Editing a minibinder against Hanseniaspora acyl carrier protein

Target, acyl carrier protein: MFRQIARLSTQQFRQPLTRLAYTPARFYATKQELVSDKLNDIVKTFVEEKGIKLPTALNDNMKLNEDLKLDSLDKVELIVAIEEEFELEINDEASDSFENLSQIKTFLNEKS

Starting binder, 80 residues: SLREEVKKLFPVLREIYKRLKKGNIDKLKEFAKDDPMEREIVELVLKLLKKDGLSPEEAIVATLRIIIRRWRRKRRKKND

Backbone model:
Amino acid sequence: MFRQIARLSTQQFRQPLTRLAYTPARFYATKQELVSDKLNDIVKTFVEEKGIKLPTALNDNMKLNEDLKLDSLDKVELIVAIEEEFELEINDEASDSFENLSQIKTFLNEKS
Amino acid sequence: SLREEVKKLFPVLREIYKRLKKGNIDKLKEFAKDDPMEREIVELVLKLLKKDGLSPEEAIVATLRIIIRRWRRKRRKKND
Repeated sequence: MFRQIARLSTQQFRQPLTRLAYTPARFYATKQELVSDKLNDIVKTFVEEKGIKLPTALNDNMKLNEDLKLDSLDKVELIVAIEEEFELEINDEASDSFENLSQIKTFLNEKS
Repeated sequence: SLREEVKKLFPVLREIYKRLKKGNIDKLKEFAKDDPMEREIVELVLKLLKKDGLSPEEAIVATLRIIIRRWRRKRRKKND
């Protein structure tokens, strides 16, 4: 596979032009993609159970309070759901530091 | 499971928070008069408000976190 240039490319994690080519990476999700997909599923289910309607599909820049409409109590419940699915404990200081989905995903990738 | 326990607590804590935002402290005791679990939760929230000087939002979050820590402590003892 001559896609080694992706490591030297200025393209970030988005690779729209490479989606047309058949590559081995399409058979195996990266650890980062698995964590991201799992968290997205948890958050989507959680928001739906709360009856919260989102204006767009989930993206990493969404803020927990402003975009997902979660108050402080909702955030604690979401963290518990994440802890159970990922089988880890998230201390209160880390939990309070999360403003958006990207920060949660970064934390989970560092711990998993 | 902890997630199921938190789901049971959430409506109670949400109702307590709603009443605290309206300044209805007397109605908190009325809300929980018939349920020992709800009464214990209300008493913990009131303690945090009065003795620790927490805001209503802070007291509710701290209450939930205290209950979670107690549940986890019991789980570890049971597994010993």

All structures and binding outcomes here were predicted by computation, and none was measured in an assay.

The site was mostly helical, a hydrophobic strip of target Leu73, Val76, Val80 and Ala81 bordered by acidic residues. The binder laid helices 1 and 4 against it, covering the strip with side chains such as Val6, Phe10 and Ile60. Around the edge, binder Lys7 paired with target Glu49, and binder Arg14 with target Asp71 and Asp74, while arginines on helix 4 reached target Glu83, Glu89, Asp92 and Asp96.

Round 1. Versus the starting design, V61I was predicted to bind about equally well. Binder Val61, on helix 4, rested against target Ser72, and the larger isoleucine also reached Leu73 and Val76. Binder Val6, Phe10 and Leu64 each lost a contact, however, so packing seemed to be redistributed with no net gain. Valine stayed.

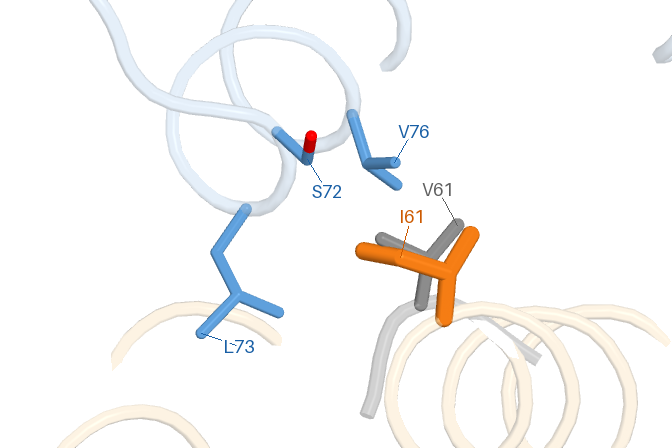
V61I beside target Ser72, Leu73 and Val76, with the old side chain in gray, the new one in orange and target residues in blue. Only one of the repeated predictions is pictured each time, with dashes for its possible hydrogen bonds; some don't hold up in repeat predictions, and the text doesn't count them.

Round 2. On this prediction, I60V made binding no different. Both side chains met target Leu73 from helix 4, although binder Leu64 lost touch with that leucine in the variant. The extra carbon of isoleucine looked dispensable, but the edit was not kept.

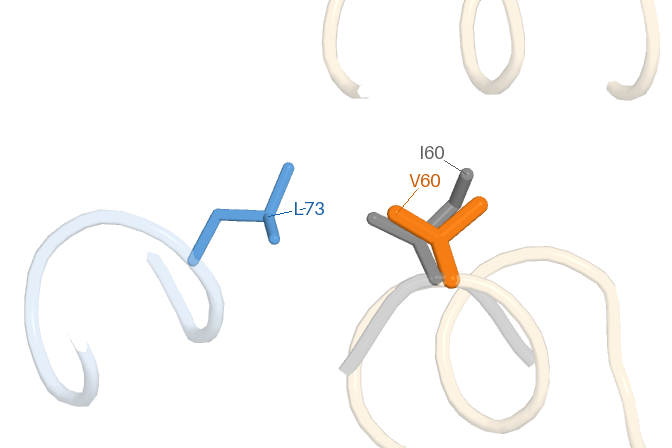
I60V beside target Leu73.

Round 3. The computed verdict on L2F was an improvement. At the start of helix 1, binder Leu2 had lain against target Val80 and made a backbone hydrogen bond to Glu84. Phenylalanine kept the Val80 contact without that bond, and binder Arg3 now touched Val80 too. Fuller coverage of this end of the strip may have outweighed the contacts lost by binder Phe10 and Leu64. L2F was carried forward.

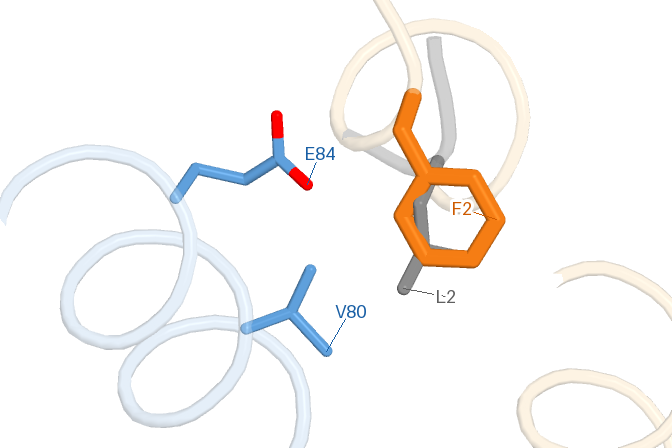
L2F with target Val80 and Glu84.

Round 4. In this model, R3M appeared to leave the binder better at binding the target. In the best design so far, Arg3 on helix 1 formed salt bridges with target Glu49 and Glu77 while lying across Val80 and Ala81. Methionine gave up the bridges and settled against Val80, Ala81 and Glu84. Helix 4 gained packing too, including binder Ile68 on target Val80. A flexible nonpolar chain probably suited this patch better than a charged one, and the edit was kept.

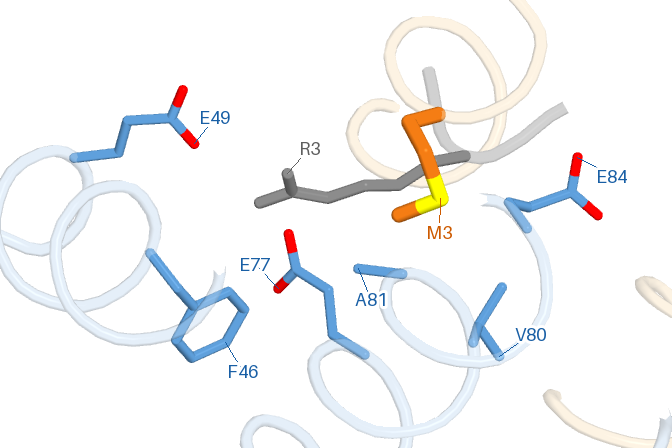
R3M among target Phe46, Glu49, Glu77, Val80, Ala81 and Glu84.

Round 5. Under Y17R, the predicted affinity hardly moved. Binder Tyr17, on helix 1, had no consistent partner on the target, whereas arginine formed a salt bridge with Asp71. Packing was lost between binder Leu13 and target Leu73, and between binder Arg65 and target Val76, which may have cancelled any benefit. Tyrosine remained.

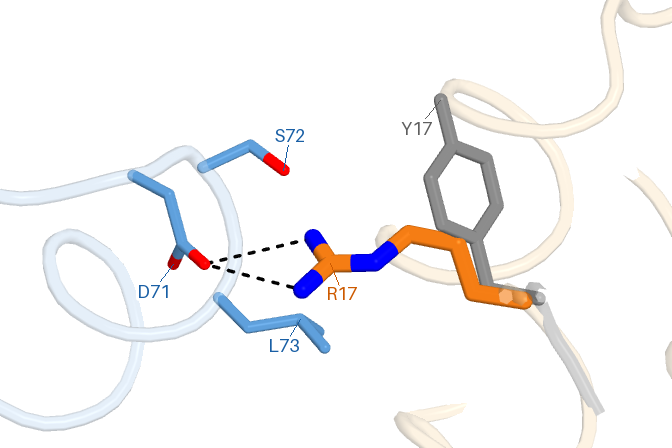
Y17R near target Asp71, Ser72 and Leu73.

Round 6. The I68V variant, set against the best design so far, was modelled as an equivalent binder. Valine still reached target Val80 from helix 4, and binder Arg72 gained a hydrogen bond to the Val80 backbone. A shorter branched side chain apparently sufficed, but Ile68 stayed.

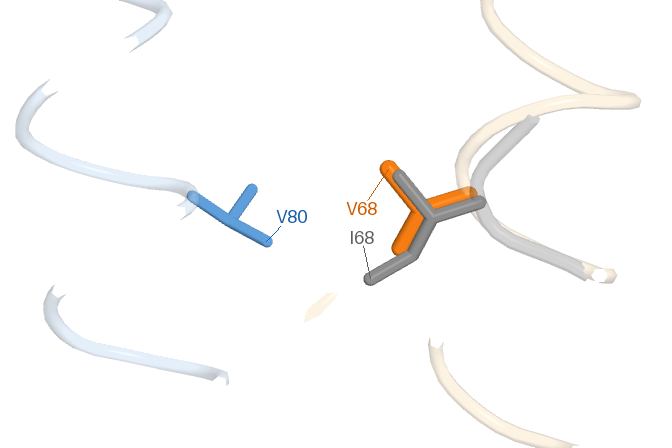
I68V beside target Val80.

Round 7. Compared with the best design so far, R69K was predicted to bind about as well. Lysine preserved the salt bridge from this helix 4 position to target Asp92, suggesting that the pairing had no special need for arginine's guanidinium group. The edit was set aside.

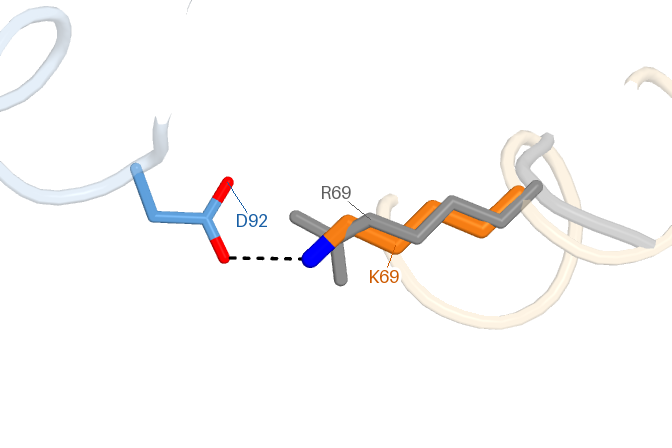
R69K beside target Asp92.

Round 8. By this prediction, F2V made binding weaker. Binder Phe2 by now lay against target Glu84, while valine only grazed Val80 and Glu84. Across on helix 4, Ile68 lost its contact with target Val80, and Arg72 its salt bridge to Glu84. Valine was probably too short to seat this end of the interface, and phenylalanine was retained.

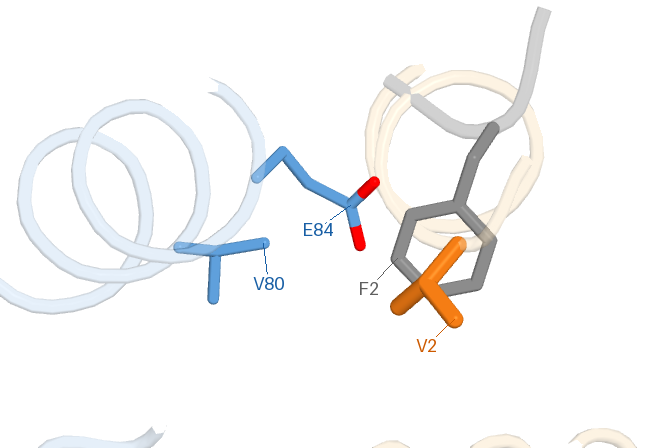
F2V with target Val80 and Glu84.

Round 9. R75I amounted to a predicted setback. Binder Arg75, late in helix 4, formed a salt bridge with target Glu84 in the best design so far. Isoleucine, shorter and uncharged, found no lasting contact, and nothing was gained elsewhere. The missing charge pair was the likely cause, so Arg75 stayed.

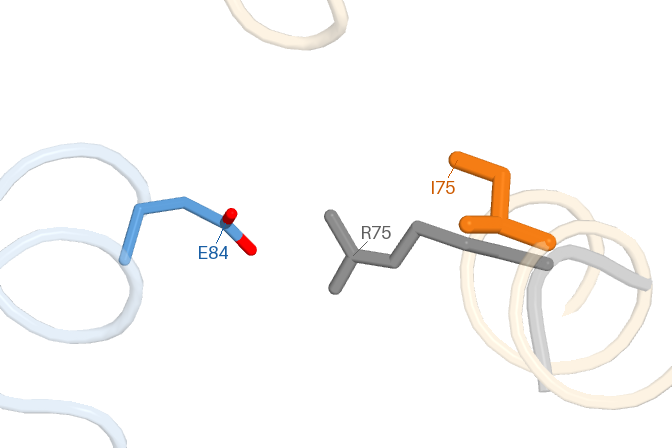
R75I near target Glu84.

Round 10. As modelled, I68M appeared to leave the binder worse at binding the target. Methionine still touched target Val80, but helix 1 lost packing from Met3 to target Ala81 and from Leu13 to target Leu73, along with the bridge from Lys7 to target Glu49. The longer, unbranched chain may have shifted how the two helices sat on the site. The edit was dropped.

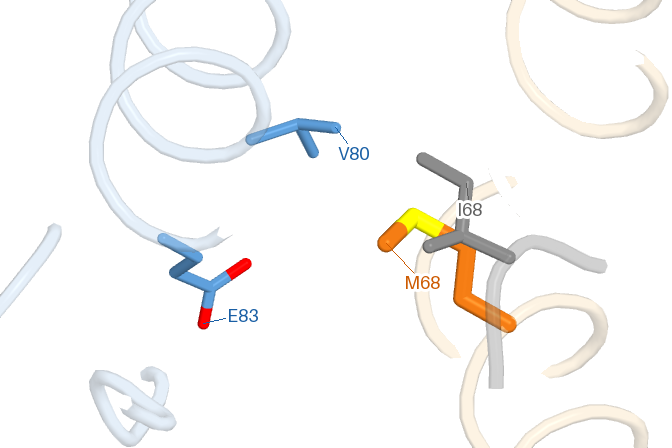
I68M with target Val80 and Glu83.

Round 11. With L13F/E57A, the computed affinity stayed about where it was. On helix 1, phenylalanine merely brushed target Leu73, where binder Leu13 had packed. On helix 4, alanine lost the hydrogen bond and packing that Glu57 had made with target Ser72. Binder Val61 picked up target Val76, while binder Met3 and Arg65 each shed a contact. The contacts did not explain why these losses cost so little. Neither edit was kept.

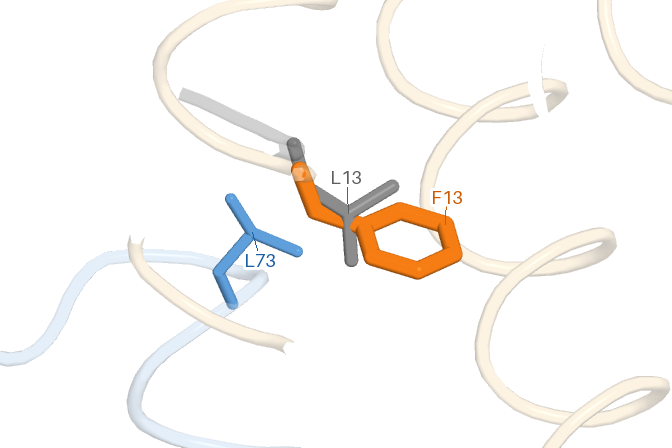
L13F beside target Leu73.

Round 12. The I68T variant was predicted to be a match for the best design so far. Threonine held the contact with target Val80, and binder Val6 and Phe10 gained some packing. Isoleucine, valine and threonine all branch at the beta carbon and methionine does not, so compact shape seemed to matter more here than strict hydrophobicity. Ile68 again remained.

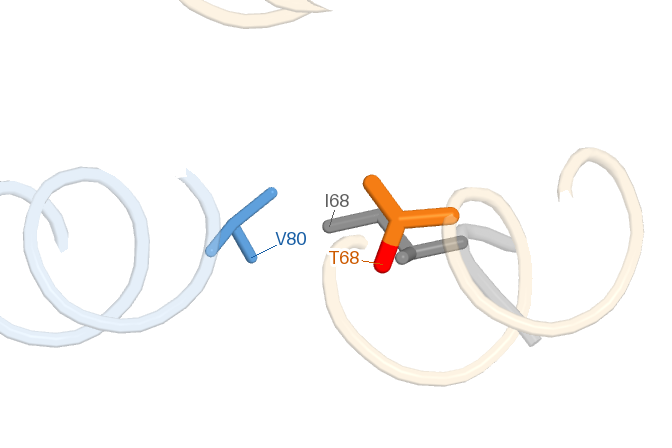
I68T beside target Val80.

Round 13. Versus the best design so far, F2L/R72Q was predicted to bind far worse. Binder Arg72, on helix 4, had bridged both target Glu83 and Glu84, whereas neutral glutamine managed only a hydrogen bond to Glu83. The restored Leu2 touched target Val80 and Glu84, but binder Met3 came away from Glu84. Leucine had already fared less well than phenylalanine in round 3, and losing the salt bridges plausibly added to the damage, though the two shares could not be separated. Both edits were discarded.

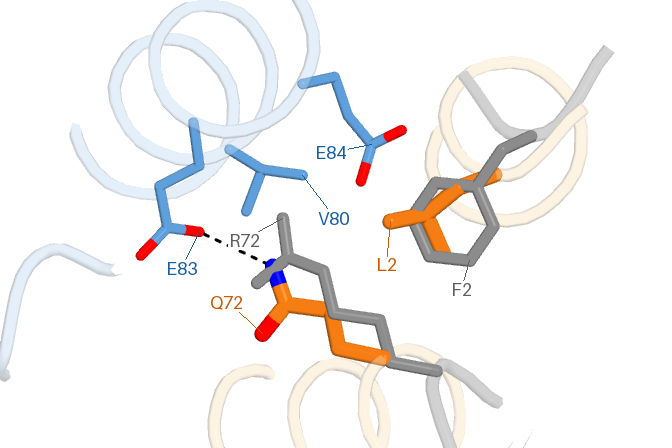
F2L/R72Q with target Val80, Glu83 and Glu84.

Round 14. On this prediction, P11A/L64A made binding stronger. Binder position 11 had no persistent target contact as either residue, but replacing a proline restores a backbone hydrogen bond donor and may have regularized helix 1. On helix 4, Leu64 had rested on target Val76, while alanine only skimmed Leu73 and Val76. Binder Phe10 and Val61 now reached Val76, and binder Val6 took up target Val80 as Met3 released it. Removing bulk may have let these neighbours close in, but either edit could have been responsible. Both were carried forward.

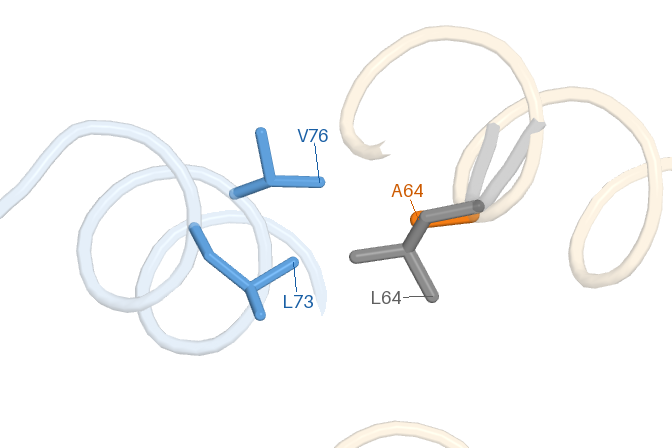
L64A with target Leu73 and Val76.

Round 15. K7R came out as a neutral change in predicted binding. Arginine made the same salt bridge from helix 1 to target Glu49 as lysine had, with no change elsewhere. Either positive side chain seemed to serve, and Lys7 stayed.

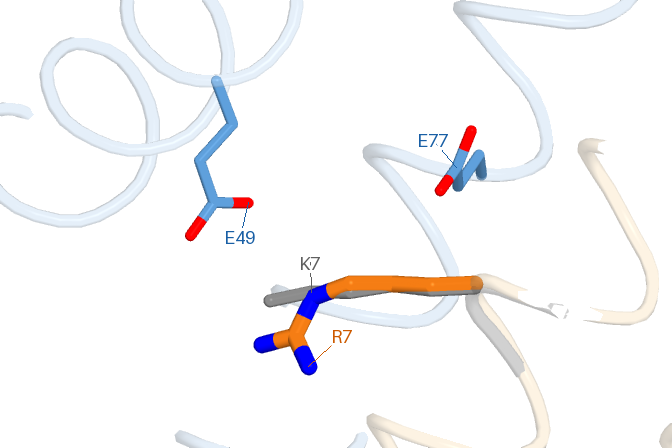
K7R near target Glu49 and Glu77.

Round 16. In this model, L13T/R69H appeared to leave binding no better or worse. Binder Thr13 kept the contact with target Leu73, while His69 lost arginine's salt bridge and scarcely reached target Asp92. Binder Arg65 also paired with Asp92, which perhaps softened the loss, although the edits could have offset one another. Neither was adopted.

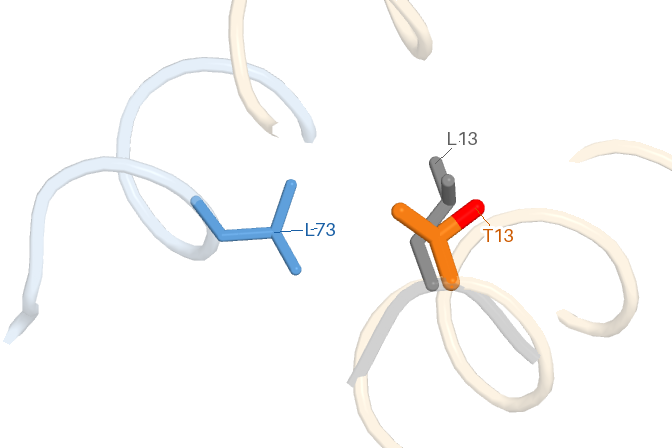
L13T beside target Leu73.

The best design overall came from round 14 and carried L2F/R3M/P11A/L64A. It was predicted to bind far better than the starting design, and its interface was modelled with confidence.

Final binder: SFMEEVKKLFAVLREIYKRLKKGNIDKLKEFAKDDPMEREIVELVLKLLKKDGLSPEEAIVATARIIIRRWRRKRRKKND

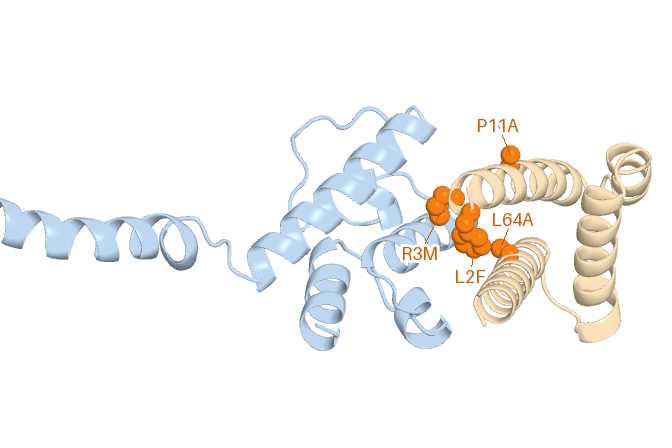
The final complex, with the target in pale blue, the binder in pale orange and the side chains changed by L2F/R3M/P11A/L64A as orange spheres.

For this target, the predictions favor a nonpolar face over the strip from Leu73 to Ala81. Near target Val80, Ala81 and Glu84, they prefer phenylalanine to leucine or valine at binder position 2, and methionine to arginine at 3. Binder Val6, Phe10, Leu13, Ile60 and Val61 cover the rest, together with a compact beta-branched residue at 68. Alanines at 11 and 64 are favored as a pair, though neither was tried alone.

Around that face, the favored design meets the acidic rim with positive side chains at binder positions 7, 14, 65, 69, 72, 75 and 76. Lysine and arginine appear interchangeable at 7 and 69. The case for keeping the charge is clearest at Arg75, opposite target Glu84, and probable at Arg72, opposite Glu83 and Glu84, whereas an added salt bridge from position 17 brought no predicted gain. The predictions argue against shrinking position 2, placing methionine at 68, or removing the positive charges that face those two glutamates.